# Fitting a nanobody to the helices of an Hpt domain

The site on this Hpt domain protein from Oceanospirillales posed a problem of mixed chemistry. Its helices displayed methionine, valine, leucine and phenylalanine beside charged groups, so a binder had to cover greasy surface without stranding charges away from water. All structures and binding outcomes here were computational estimates, and none was measured.

Target sequence: MLNLESLHEMVGNDPDMVKELLGQFIETTQDDMRNLQDAIAAGNTRDVAGLAHRIKGSCFVVGASQLAEFADLLERDGREDNASRFDDLSSKIAAEFQQVLNAIDKLR

Starting nanobody: QVQLAESGGGLVQAGGSLRLSCAASGRISDFFNLGWFRQAPGKERDFVAGILIITDYTYYADSVKGRFTITRDNYKNTLYLQMDSLKPEDTAVYYCKGLRPLGGRLAYPVVWGQGTLVTVSS

Residues are numbered sequentially along each chain, not by an antibody scheme. Every mutation was made in the binder, on the best design so far, called the baseline.

## R105→G

Binder R105, in CDR3, had no steady contact with the target. In the model, R105→G left the binder no more or less sticky, and it was not kept. The glycine only grazed target F60, while binder I54 lost target H53. The arginine apparently contributed little.

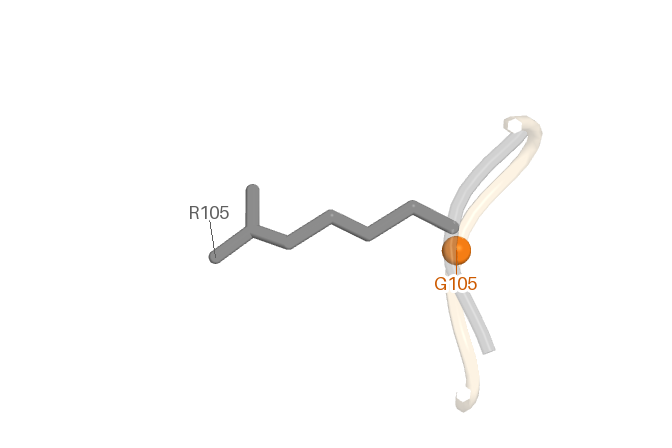
R105→G, with no target residue near enough to draw; close-ups show old side chains in gray, new ones in orange and target residues in blue. Throughout, dashed lines are the polar contacts of just the one model drawn; the description keeps to bonds found in a majority of the models.

## Y59→E

Binder Y59, in CDR2, lay against target V11, M17 and L21. According to the prediction, the Y59→E mutant bound far worse than the baseline. No reliable pose emerged. Glutamate probably removed a broad nonpolar surface and brought a charge to a hydrophobic patch.

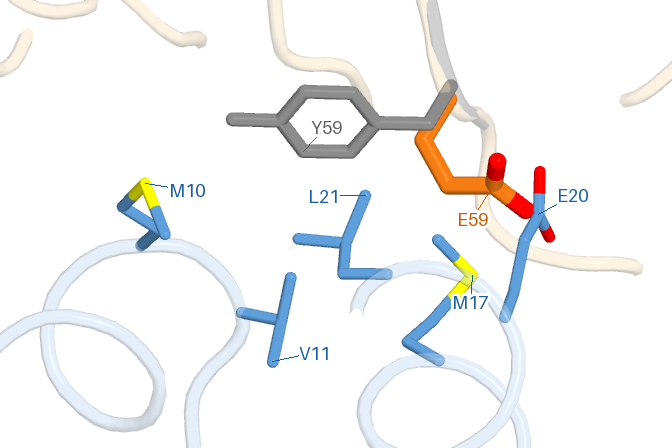
Y59→E laid onto the earlier pose, with target M10, V11, M17, E20 and L21.

## F32→L/L52→S

Binder F32, in CDR1, touched target M10, G57, F60 and V61, while L52, in CDR2, brushed M10 and V61. With F32→L/L52→S, the modelled complex weakened. Leucine retained only G57 and F60, and serine made no steady contact, although binder F37 and F47 reached target M10. Poorer coverage of the hydrophobic surface was a plausible cause, but neither mutation could be blamed individually.

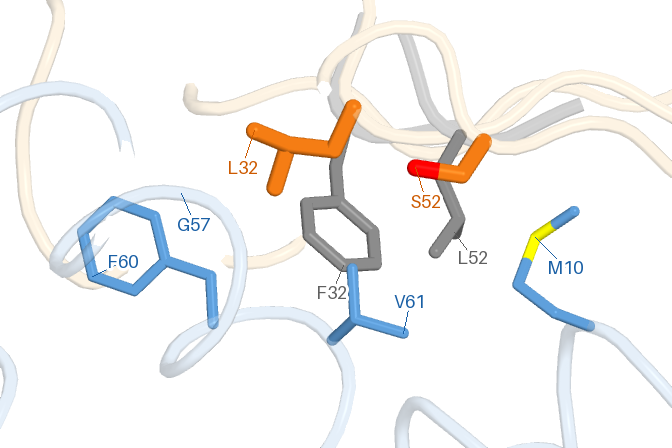
F32→L/L52→S, with target M10, G57, F60 and V61.

## V110→Y

Binder V110, in CDR3, rested against target E9. Set against the baseline, V110→Y was indistinguishable in predicted binding and was dropped. The tyrosine added target M10, as did binder F37, but binder F32 lost M10 and V61. The gains and losses may have cancelled.

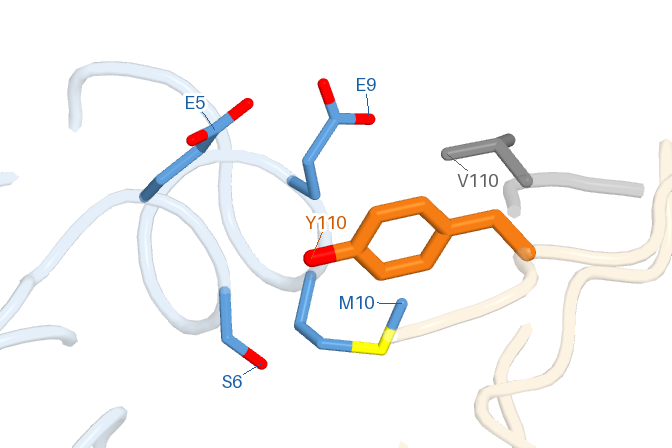
V110→Y, with target E5, S6, E9 and M10.

## L52→K

Binder L52 made only glancing contact with target M10 and V61. L52→K rendered the binder far less sticky in the prediction. The mutant could not be placed with confidence. Even a lightly engaged residue can occupy a sheltered space, and this one probably could not accommodate a charge.

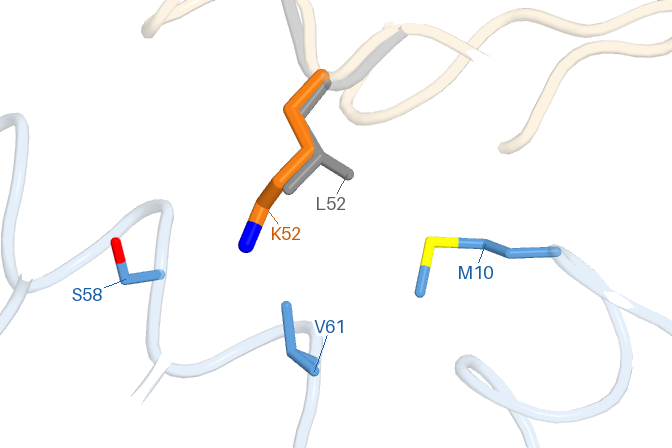
L52→K laid onto the earlier pose, with target M10, S58 and V61.

## L99→I

Binder L99, in CDR3, met target S6, E9 and F60. The L99→I mutant was predicted to bind much like the baseline, so leucine stayed. Isoleucine held E9 and F60 but lost S6, and binder F32 slipped from target M10 and V61. A hydrophobic side chain of equal size seemed an adequate substitute.

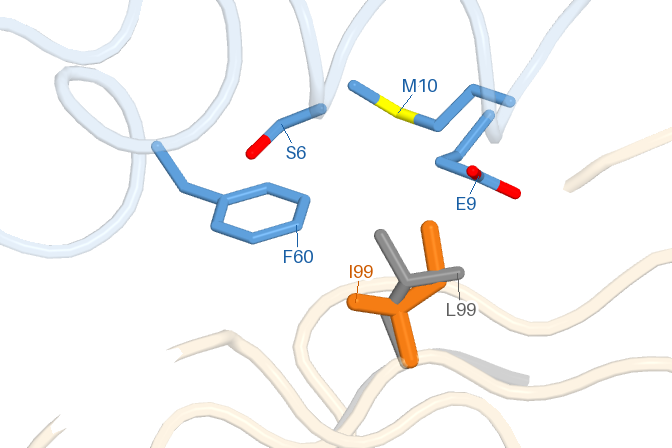
L99→I, with target S6, E9, M10 and F60.

## I28→L

Binder I28, in CDR1, had no lasting target contact. Owing to I28→L, the modelled complex strengthened, and this mutant became the baseline. Leucine also stayed clear of the target, and binder F32 lost target V61. The contacts did not explain the gain, though a change in loop shape was conceivable.

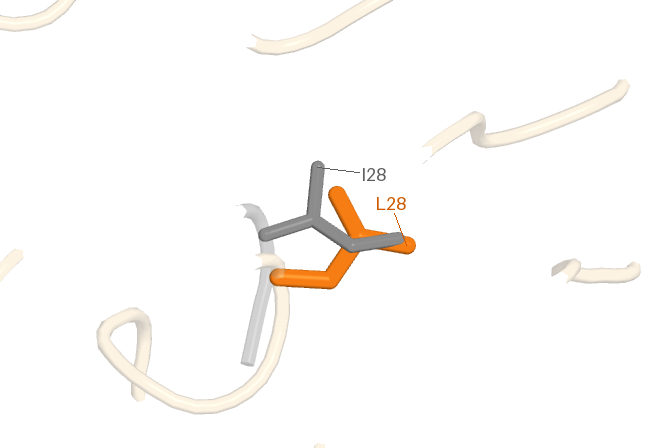
I28→L, with no target residue near enough to draw.

## F32→W/Y57→F

In this baseline, binder F32 touched target S6 and F60. Binder Y57, in CDR2, hydrogen-bonded to target E20 and lay along E20, L21 and Q24. Predicted binding of F32→W/Y57→F was far inferior to the baseline's. Tryptophan contacted target H53, K56, G57 and F60, while phenylalanine kept the tyrosine's packing but lost its hydrogen bond. The bulkier ring, the missing hydroxyl or both could have been responsible.

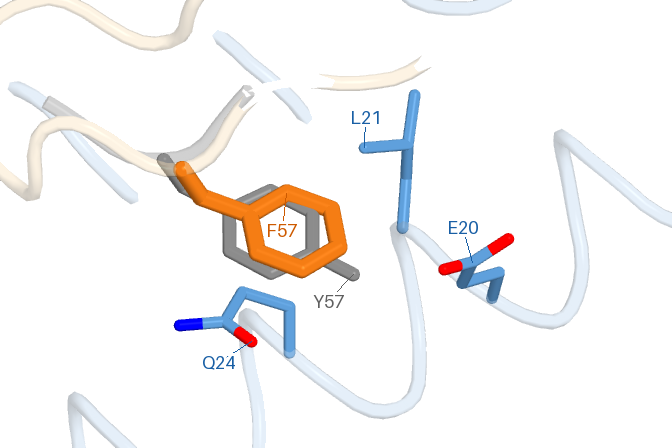
The Y57→F mutation of the pair, with target E20, L21 and Q24.

## Y59→L

Binder Y59 still covered target V11, M17 and L21. In the model, Y59→L made the binder less sticky. Leucine kept M17 and L21 but lost V11, and new contacts from binder F32 and L52 did not compensate. Together with the glutamate result, this suggested that the patch needed both nonpolar character and the reach of a ring.

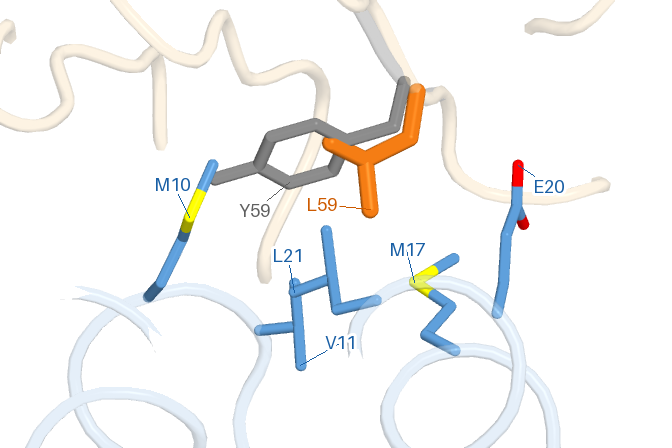
Y59→L, with target M10, V11, M17, E20 and L21.

## F32→I

Binder F32 sat against target S6 and F60. According to the prediction, the F32→I mutant bound better than the baseline, which it replaced. Isoleucine touched target M10, F60 and V61. Binder I54 also gained target G57, and binder Y108 hydrogen-bonded to the backbone of target F60. A compact, β-branched side chain may have seated the loops better. Leucine and tryptophan had appeared only alongside other mutations, so they offered no clean comparison.

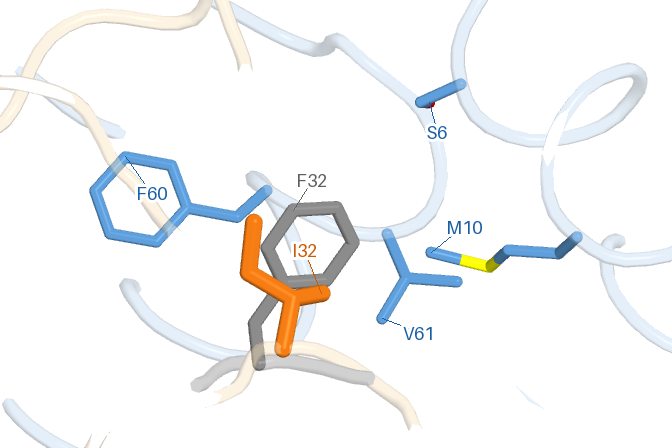
F32→I, with target S6, M10, F60 and V61.

## L99→T

Binder L99 now contacted target S6, E9 and M10. With L99→T, the computed complex weakened. Threonine held none of these contacts steadily. Since isoleucine had been tolerated, β-branching was an unlikely culprit, and threonine was more probably too short and polar.

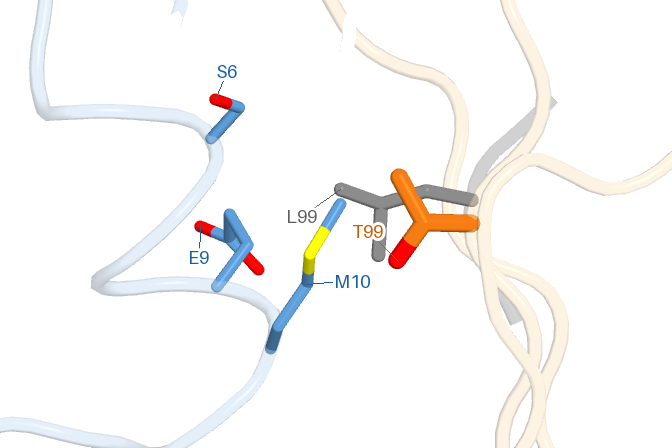
L99→T, with target S6, E9 and M10.

## G103→S

Binder G103, in CDR3, stood clear of the target. Compared with the baseline, G103→S showed about the same predicted binding and was not retained. Serine also made no steady contact, so the loop presumably had room for a small side chain.

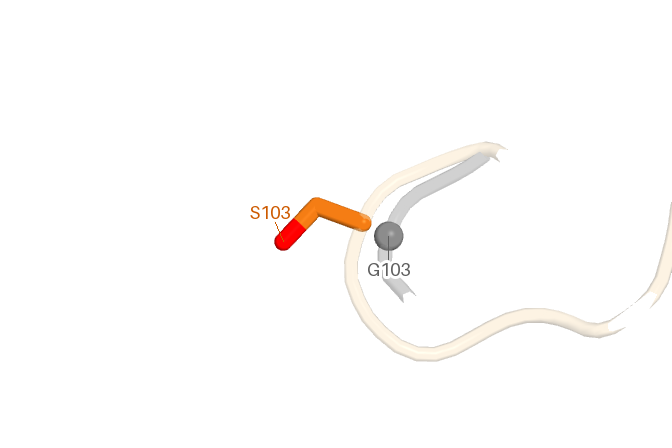
G103→S, with no target residue near enough to draw.

## G104→D

Neighbouring binder G104 skimmed target F60. G104→D left the modelled binder about as sticky as before, and the baseline stood. Aspartate found no steady partner. Its charge probably stayed in water, where it cost little.

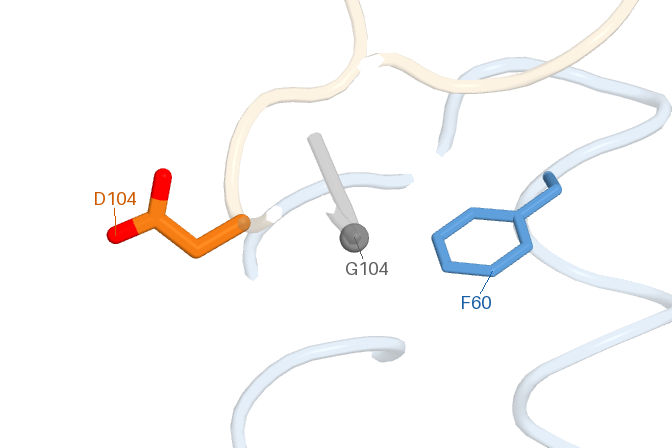
G104→D, with target F60.

## Y108→R

Binder Y108, in CDR3, touched target S6 and F60 and hydrogen-bonded to the F60 backbone. The Y108→R mutant was predicted to bind about as well as the baseline and was set aside. Arginine made no steady contact, and binder L99 lost target E9. Why these losses mattered so little was unclear, but a hydrogen bond in a model evidently need not be essential.

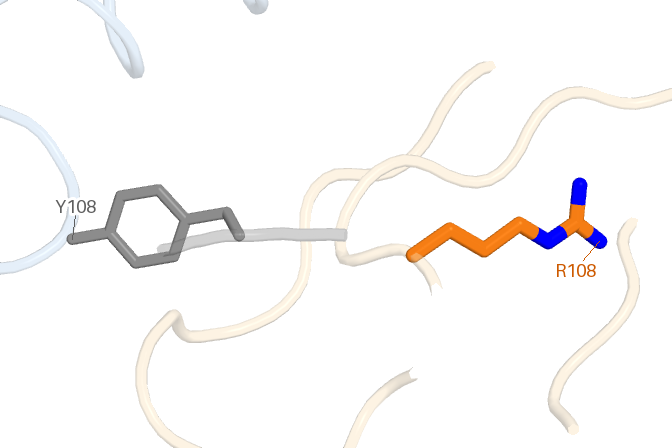
Y108→R, with the old binder laid onto the new pose and no target residue near enough to draw.

## Y57→K

Binder Y57 lay along target E20, L21 and Q24, with its hydrogen bond to E20. Owing to Y57→K, the predicted complex weakened greatly. Lysine merely brushed target Q24 and T28 and formed no salt bridge with E20. An opposite charge apparently could not replace a ring that supplied both packing and a well-placed hydroxyl.

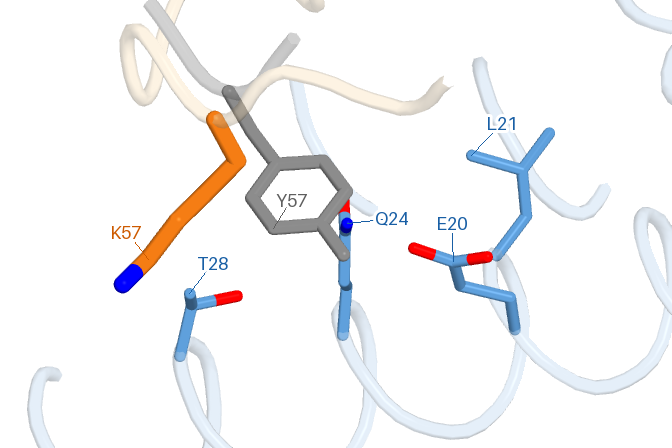
Y57→K, with target E20, L21, Q24 and T28.

## R105→G/P109→S

Neither binder R105 nor P109, both in CDR3, touched the target steadily. Predicted binding of R105→G/P109→S was superior to the baseline's, and both mutations were kept. Glycine grazed target F60, and serine made no steady contact. Elsewhere, binder L106 gained target C59 and binder L52 gained M10, while binder I32 lost M10 and V61. A more flexible CDR3 may have settled differently. R105→G had been neutral alone, but on an earlier baseline, so the credit could not be given to P109→S.

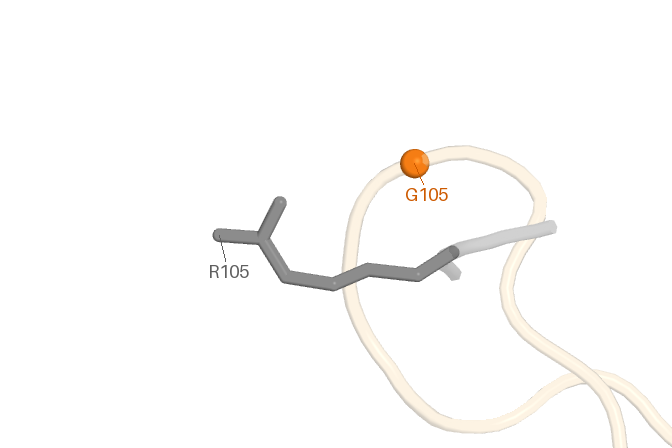
The R105→G mutation of the pair, with no target residue near enough to draw.

## What the target wanted

The best design carried I28→L/F32→I/R105→G/P109→S. It had a confidently modelled interface and was predicted to bind far better than the starting nanobody.

Final sequence: QVQLAESGGGLVQAGGSLRLSCAASGRLSDFINLGWFRQAPGKERDFVAGILIITDYTYYADSVKGRFTITRDNYKNTLYLQMDSLKPEDTAVYYCKGLRPLGGGLAYSVVWGQGTLVTVSS

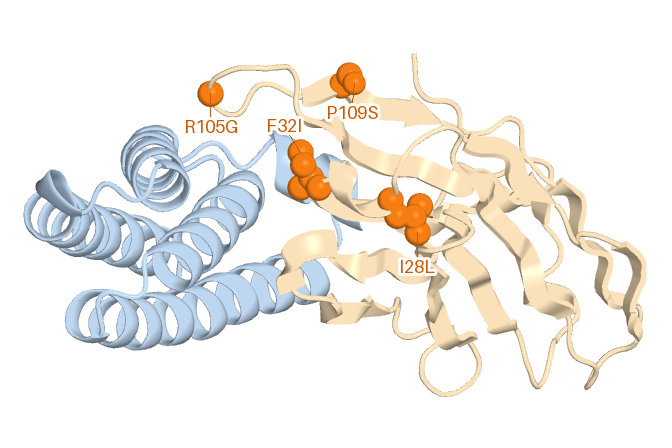
The final complex, with the target in pale blue, the binder in pale orange and side chains that differ from the start as orange spheres.

The predictions favored tyrosine at binder position 59, spanning target V11, M17 and L21, and at 57, where it combined packing with a hydrogen bond to target E20. They favored leucine at binder 52, beside target M10 and V61, and isoleucine at 32, against target F60. Binder 99 suited a leucine-sized hydrophobe near target S6, E9 and M10.

Other contacts in the final model were never tested by mutation. Binder K97 formed a salt bridge with target E9, binder F47 covered target V11 and M17, and binder L106 nestled against the target stretch from C59 to A68.

The predictions argued against the charges tried at binder 52, 57 and 59, and against smaller side chains at 59 and 99. Positions 103, 104, 108 and 110 tolerated the substitutions tried. Overall, the models favored preserving the CDR2 tyrosines while adjusting CDR1 and CDR3, including residues with little or no target contact.